Nanobody substitutions against a Myxococcaceae LexA repressor DNA-binding domain-containing protein

Target sequence: MNCQRPLPEHGPSGGAPTGRQLEVLAYVHAYKQANEMAPSARELCTRFGWSSLNAAWDHLSRLEQLRLLTRRAKAARSLRLTESGKALAQAYLSAHPEVLHG

Starting nanobody: EVQLVESGGRLVRTGGSLRLSCAASGRISDIIVMGWFRQAPGKEREVVAAIKVSNGSTWHADFVKGRFTISRDNAKNTVYLQMNSLKPEDTAVYYCAALVYDSPDNVYQLYWGQGTQVTVSS

In silico complex, binder last:
């Protein structure tokens, strides 16, 4: 099976996240629940071992394209999960409680 | 594709009990989590409870802990939500959900039932 699937048959909400994308989404959700604020891009880099903020922005842009989160331009810690994003994140966390490490 | 059919929602009085059921059909071998969400009028949908298919471990939201219990019948691919000590605040549409890992495409999909109404009267 190739790693890319054909164009989805559903409209804009038909895309689906990979495991890595869902892990990032779940971390943002769990971080917000524990700290009552969104993680910064630098904190994402630390958590996921990314060497640059561009890597964090690229991952966040993909989650926005999937309509799983939104953010405000130029606003630190402005990440907000959509209703779909919260549901996916919480379902994933039910199987992977270790995502936050504490 | 996965189909989920909920049943069991109805009107009950405060302090009462109710059991919801959700039967899964279709490509059910790839389901990794089943769970219950609820949406009250004017509120966002929120997770109530979930069960991991592989080992049966459960998770319950704090606002229902001690009152609601999720369980699963593996043979029938059916999950249940036992709801005890019901309060008016539990009034909502309850949705069954299934998280599926699609290994050919390496993606996760969340499927929903149509919902079942639970109304708790004072």
């Amino acid at each position: 099976m190739n790693c890319q699937r054909p164009l989805p048959e559903h409209g804009p909400s038909g895309g689906a996240p990979t495991g890595r994308q869902l892990e990032v989404l779940a971390y943002v959700h769990a971080y917000k629940q524990a700290n009552e604020m969104a993680p910064s891009a630098r904190e994402l880099c630390t958590r996921f071992g990314w060497s640059s903020l561009n890597a964090a922005w690229d991952h966040l842009s993909r989650l926005e394209q999937l309509r799983l989160l939104t953010r405000r331009a130029k606003a630190a810690r402005s990440l907000r999960l959509t209703e779909s994003g919260k549901a996916l994140a919480q379902a994933y966390l039910s199987a992977h409680p270790e995502v936050l490490h504490g | 594709e996965v189909q989920l059919v909920e049943s069991g929602g109805r009107l009950v009085r405060t302090g009462g009990s109710l059991r919801l059921s959700c039967a899964a059909s279709g490509r059910i071998s790839d389901i990794i989590v089943m769970g219950w969400f609820r949406q009250a009028p004017g509120k966002e949908r929120e997770v109530v409870a979930a069960i991991k298919v592989s080992n049966g471990s459960t998770w319950h939201a704090d606002f229902v802990k001690g009152r609601f219990t999720i369980s699963r019948d593996n043979a029938k691919n059916t999950v249940y939500l036992q709801m005890n000590s019901l309060k008016p605040e539990d009034t909502a549409v309850y949705y069954c959900a299934a998280l599926v890992y699609d290994s050919p495409d390496n993606v996760y999909q969340l499927y929903w039932g149509q919902g079942t109404q639970v109304t708790v009267s004072s």

All structures and binding outcomes here came from prediction, and none was measured. Numbering is sequential along each chain, not by an antibody scheme, and every substitution was in the binder.

The site combined a helical stretch of the target, E83 to A95, with its A16–T18 loop and the helical residues G19 and L22. The binder's CDR3 spanned both parts. From its framework, F37 and W112 lay against target A87 and V47 against target Q90, while E44 and R45 formed salt bridges with target K86 and E83, respectively. In CDR2, K52 met target A95 and W59 met target Q90. Each trial started from the incumbent, the best design up to that point.

Trial 1. A50R+V107P replaced a CDR2 alanine that grazed target S94 and a CDR3 valine resting on target A16, P17 and T18. The mutant's predicted classification was strongly affinity-reducing. No reliable binding pose emerged. Arginine may have crowded the helix, or proline distorted CDR3.

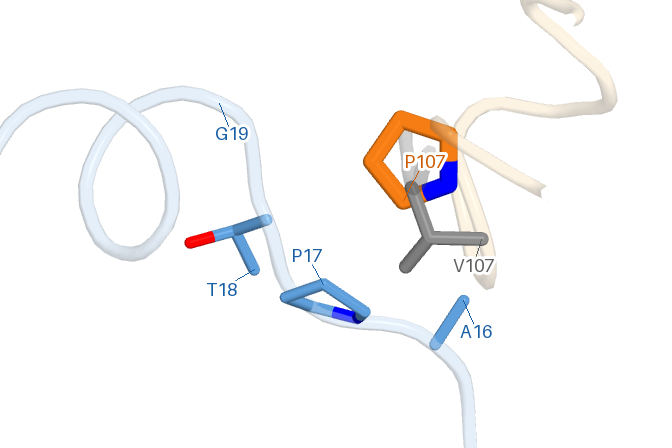
V107P beside target A16, P17, T18 and G19, with the old side chain gray, the new one orange and target residues blue. Only one of the repeated predictions is pictured each time, with dashes for its possible hydrogen bonds; a bond that most other predictions lack is treated as absent in the text.

Trial 2. Y108E replaced a CDR3 tyrosine that shared a backbone hydrogen bond with target P17 and lay against target T18, G19, L22 and Y92. Compared with the incumbent, it was predicted to reduce affinity sharply. The binder could not be placed with confidence, probably because a charged carboxylate was a poor substitute for a ring on this largely nonpolar patch.

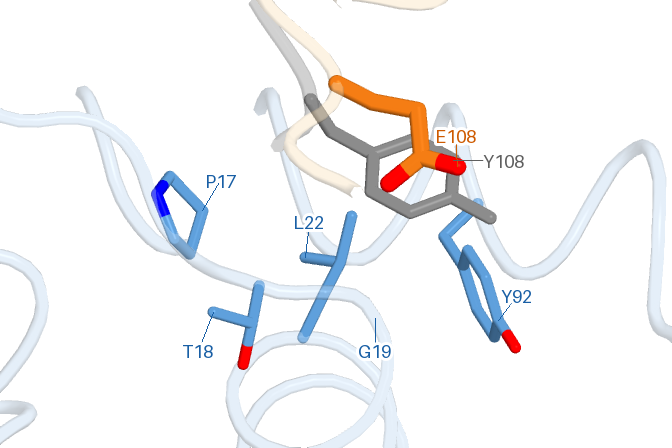
Y108E laid onto the incumbent's pose, with target P17, T18, G19, L22 and Y92.

Trial 3. L110M changed a CDR3 leucine touching target A87 and L88. The complex was expected to form more readily, and the variant became the incumbent. Methionine kept both contacts and reached target A91, while the pose shifted and binder R45 lost its salt bridge to target E83. The longer, more flexible side chain may have fitted the helix surface better.

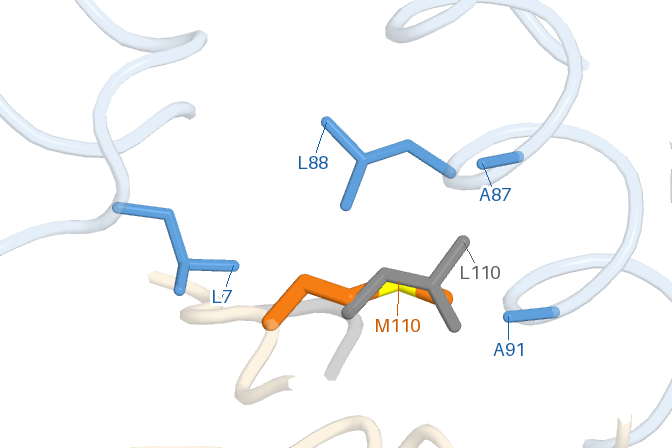
L110M with target L7, A87, L88 and A91.

Trial 4. Y108K+Y111F changed the tyrosine against target L22 and Y92 and another CDR3 tyrosine that had no consistent target contact. Under these substitutions, modelled binding was far worse. No dependable pose was found. Losing the ring at 108 was the likelier cause, given trial 2, although Y111F was not tested alone.

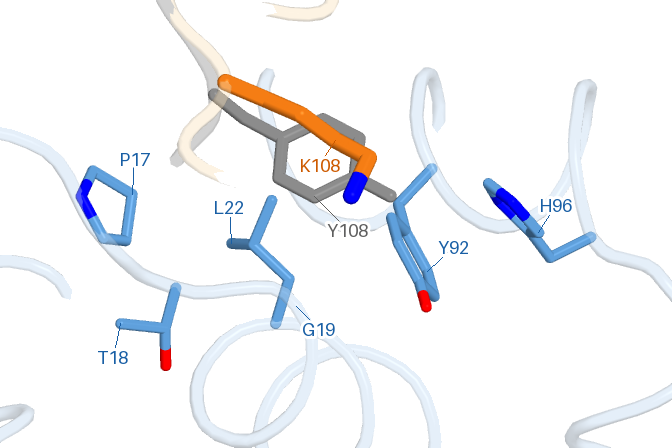
Y108K laid onto the incumbent's pose, near target P17, L22, Y92 and H96.

Trial 5. I32V+V107A shortened a CDR1 residue that brushed target A95 and H96, and the valine on target A16–T18. When the pair was introduced, predicted binding was greatly weakened. The binder's placement became uncertain. Alanine may have covered too little of the target loop, though I32V could have contributed.

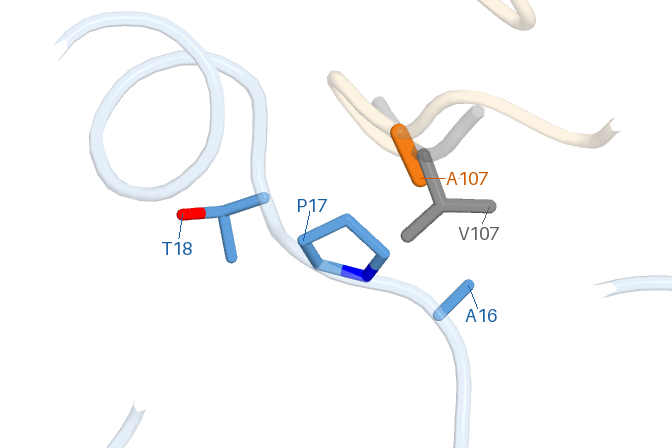
V107A with target A16, P17 and T18.

Trial 6. K52Y replaced the CDR2 lysine that lay against target A95 and hydrogen-bonded to its backbone. According to the prediction, it made the binder much worse at holding the target. No convincing complex resulted. Lysine's amino group suits the exposed carbonyls at a helix end, an interaction that a bulky, neutral tyrosine probably could not reproduce.

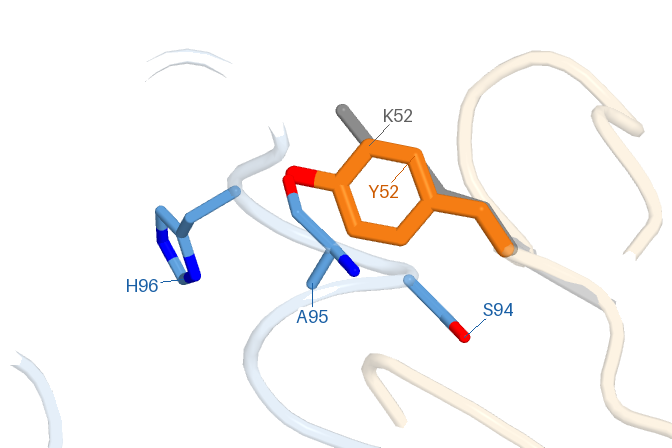
K52Y laid onto the incumbent's pose, with target S94, A95 and H96.

Trial 7. K52V replaced the same lysine at target A95. This mutant was classed by prediction as strongly affinity-reducing. The pose was again unresolved. Valine is small and has no side-chain donor, suggesting that the missing hydrogen bond or charge mattered more than bulk.

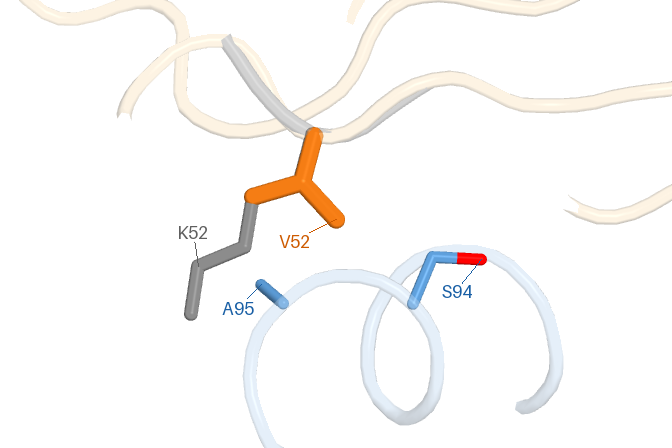
K52V laid onto the incumbent's pose, with target S94 and A95.

Trial 8. N106D+V107T changed a CDR3 asparagine that skimmed target P17–G19 and the valine on target A16–T18. Relative to the incumbent, the pair was predicted to enhance affinity, and both were carried forward. D106 formed a backbone-to-backbone hydrogen bond with target G19, and T107, branched like valine, kept the loop contacts. CDR3 may have settled more closely against the target, but neither substitution could be credited separately.

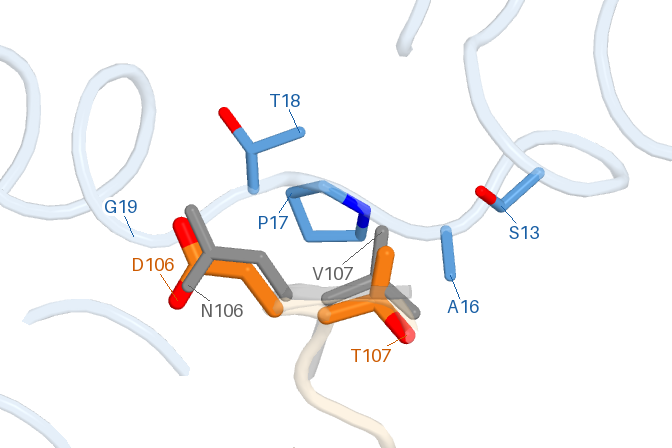
N106D+V107T with target S13 and A16–G19.

Trial 9. D105Q+Y108V changed a CDR3 aspartate without a stable target contact and the tyrosine then touching target P17–G19, L22, Y92 and H96. The complex was expected to form far less readily. No trustworthy pose remained. Valine, though nonpolar, was probably too short to replace the ring, while the part played by D105Q was unknown.

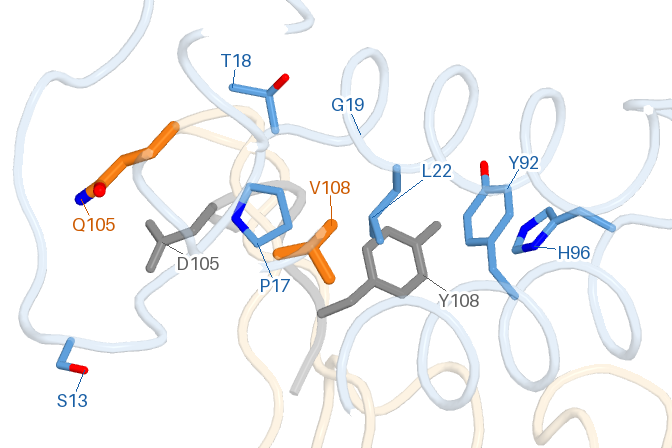
D105Q+Y108V near target S13, P17, L22 and Y92.

Trial 10. K52I+D105L replaced the lysine bonded to target A95 and the aspartate with no regular target partner. With these substitutions, computed binding was far worse. The binder had no well-defined position. As in trials 6 and 7, losing the lysine's amino group was a plausible cause, although D105L was not isolated.

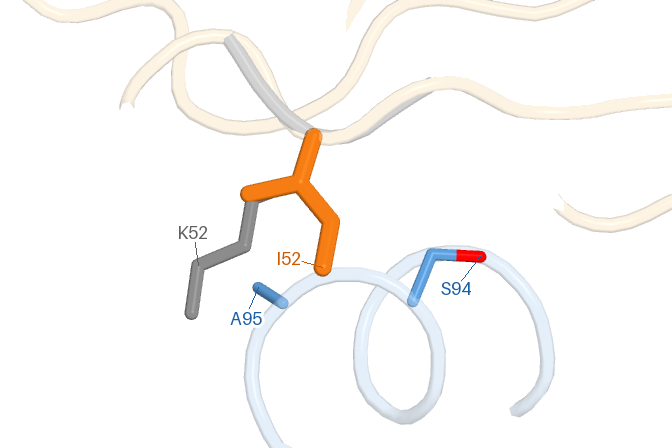
K52I laid onto the incumbent's pose, with target S94 and A95.

Trial 11. I32E+Q109Y changed the isoleucine at the edge of target A95 and H96 and a CDR3 glutamine that by then only grazed target A16. When both entered the incumbent, predicted binding improved, and they were retained. Y109 rested on target A16, while E32 only brushed target H96. Binder E44, L99 and W112 gained packing against target E83, Y92 and G11, respectively. Binder V33 lost its packing against target S94, as did T107 against target P17 and T18. The ring's broader surface may have helped, but the two effects were not separated.

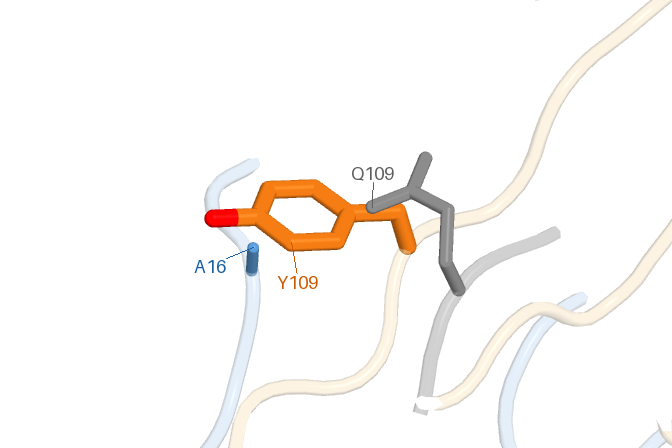
Q109Y with target A16.

Trial 12. D106E+Y108F changed the aspartate bonded to target G19 and the tyrosine on target P17, G19, L22 and Y92. According to the prediction, the binder became much worse at holding the target. F108 kept the backbone bond and the contacts with target G19 and L22 but lost target Y92. E106 lost its hydrogen bond, and binder R45 its packing against target E83. The tyrosine hydroxyl, the shorter acid at 106, or both may have helped seat CDR3.

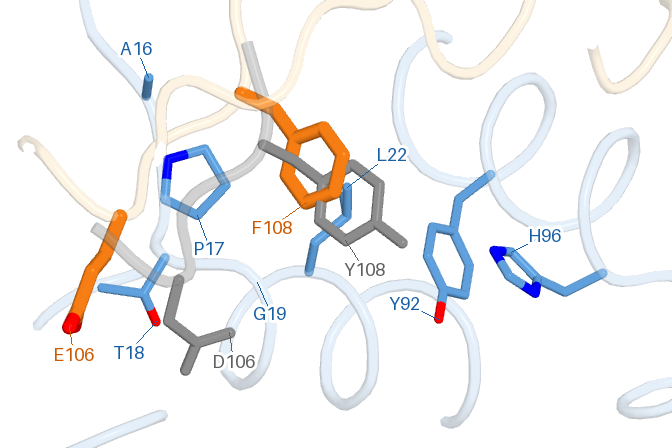
D106E+Y108F near target P17, G19, L22 and Y92.

Trial 13. L99V+Y108A shortened a CDR3 leucine on target A91 and Y92 and the tyrosine on target G19, L22 and Y92. The computed classification was strongly affinity-reducing. No credible pose was obtained. Trimming both side chains probably removed much of the nonpolar packing around target Y92.

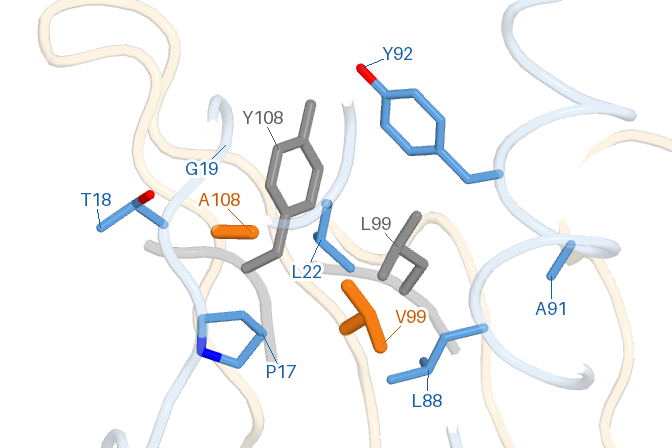
L99V+Y108A near target G19, L22, A91 and Y92.

Trial 14. L99R+D106T replaced the leucine on target A91 and Y92 and the aspartate bonded to target G19. Against the incumbent, the pair was predicted to lower affinity greatly. The arrangement of the complex was uncertain. Arginine may have brought a charge into a nonpolar contact, though threonine could also have disturbed CDR3.

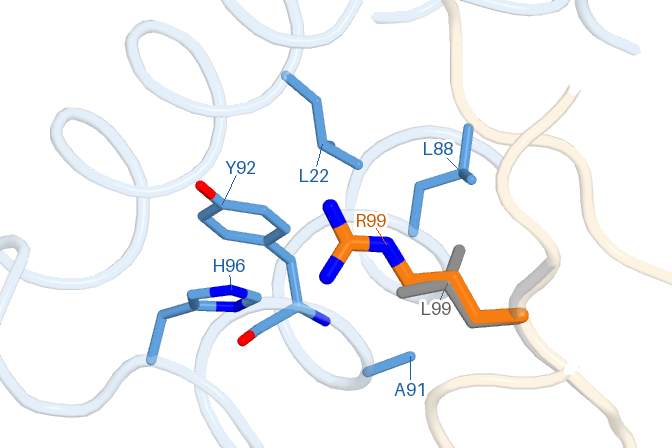
L99R laid onto the incumbent's pose, near target L22, L88, A91 and Y92.

Trial 15. M110L+Y111D restored leucine at the position touching target A87 and L88 and replaced a tyrosine with no lasting target contact. The complex was expected to form much less readily. L110 kept both contacts, and D111 made no steady ones. Binder T107 regained target P17 and T18, but E44, Y109 and W112 lost their packing against target E83, A16 and G11, respectively. Undoing trial 3 may explain part of the drop, and aspartate may have unsettled the base of CDR3, but the local contacts did not account for it.

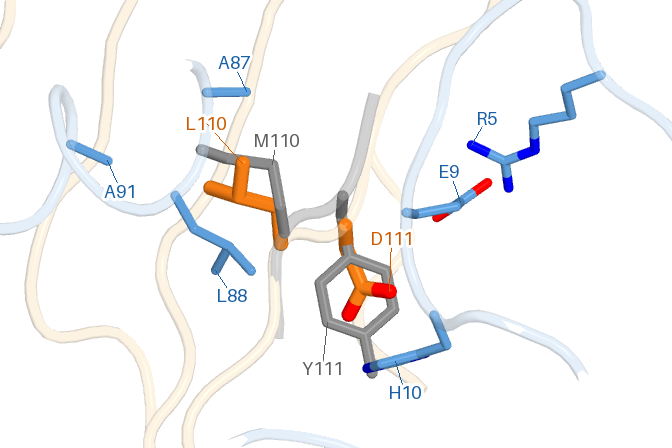
M110L+Y111D near target R5, H10, A87, L88 and A91.

Trial 16. T107N+Y108N changed the threonine on target A16 and the tyrosine on target P17, G19, L22 and Y92. Under this pair, modelled binding was much worse. No pose could be assigned reliably. A small polar amide at 108 probably could not stand in for the ring, and T107N may have added to the loss.

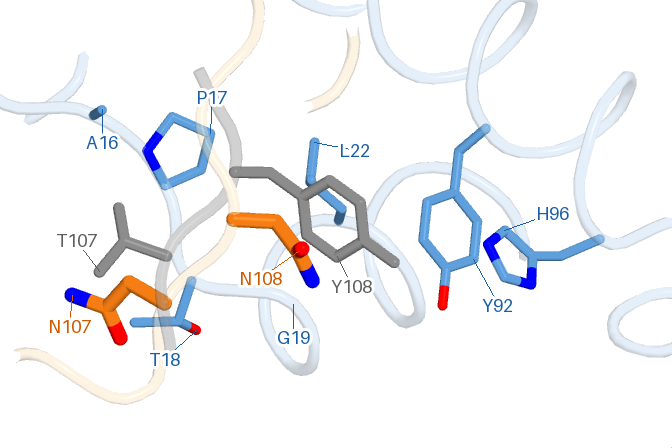
T107N+Y108N near target A16, P17, L22 and Y92.

Trial 17. K52S+M110I replaced the lysine bonded to target A95 and the methionine on target A87 and L88. When these were introduced, predicted binding was severely weakened. The binding geometry was left unclear. Serine was probably too short to reach the target backbone, and branched isoleucine may also have fitted the helix poorly.

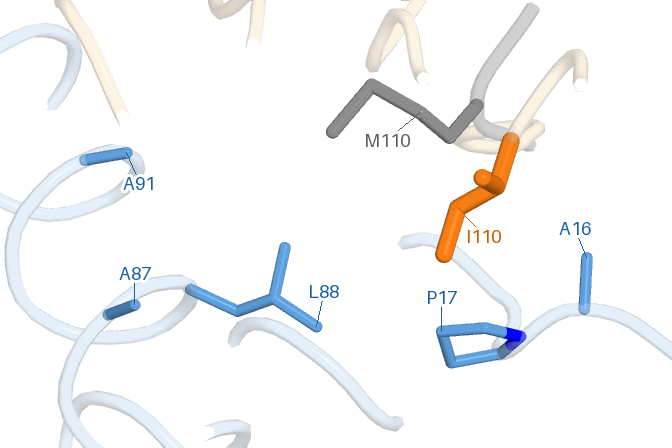
M110I with target A16, P17, A87, L88 and A91.

The best design overall came from trial 11 and carried I32E+N106D+V107T+Q109Y+L110M. It was predicted to bind far better than the starting nanobody, with a confidently modelled interface.

Final sequence: EVQLVESGGRLVRTGGSLRLSCAASGRISDIEVMGWFRQAPGKEREVVAAIKVSNGSTWHADFVKGRFTISRDNAKNTVYLQMNSLKPEDTAVYYCAALVYDSPDDTYYMYWGQGTQVTVSS

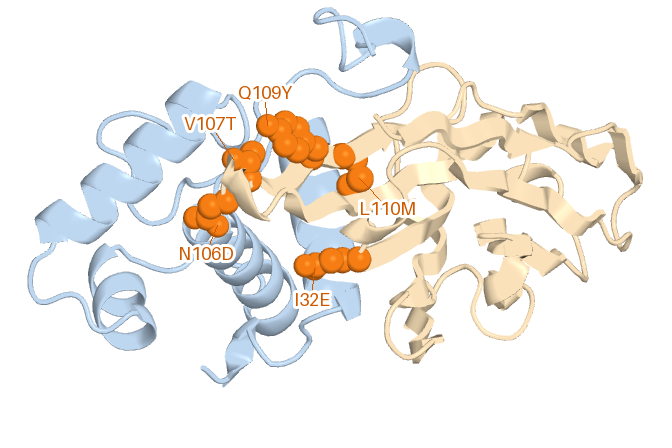
The whole final complex, with the target pale blue, the binder pale orange and side chains that differ from the start as orange spheres.

Against this target, the predictions favored a binder with tyrosine at 108, lying on target G19, L22 and Y92, and lysine at 52, donating a hydrogen bond to the backbone of target A95. Along the helix they favored nonpolar side chains: leucine at 99 against target A91 and Y92, and methionine at 110 against target A87 and L88. L110M was the only gain traced to a single substitution. At target A16–G19, the preferred combination was aspartate at 106, a small branched residue at 107 and tyrosine at 109, although all the evidence there came from paired substitutions. The framework also carried contacts that were never varied, including F37 and W112 on target A87, R45 and W112 on target H10–P12, and the salt bridge from E44 to target K86.

The predictions argued most clearly against replacing binder K52 or Y108, since every variant that did so fared far worse, even the one with phenylalanine at 108. Less certainly, because each came with a second substitution, they disfavored shortening or charging position 99, placing proline, alanine or asparagine at 107, and putting aspartate at 111.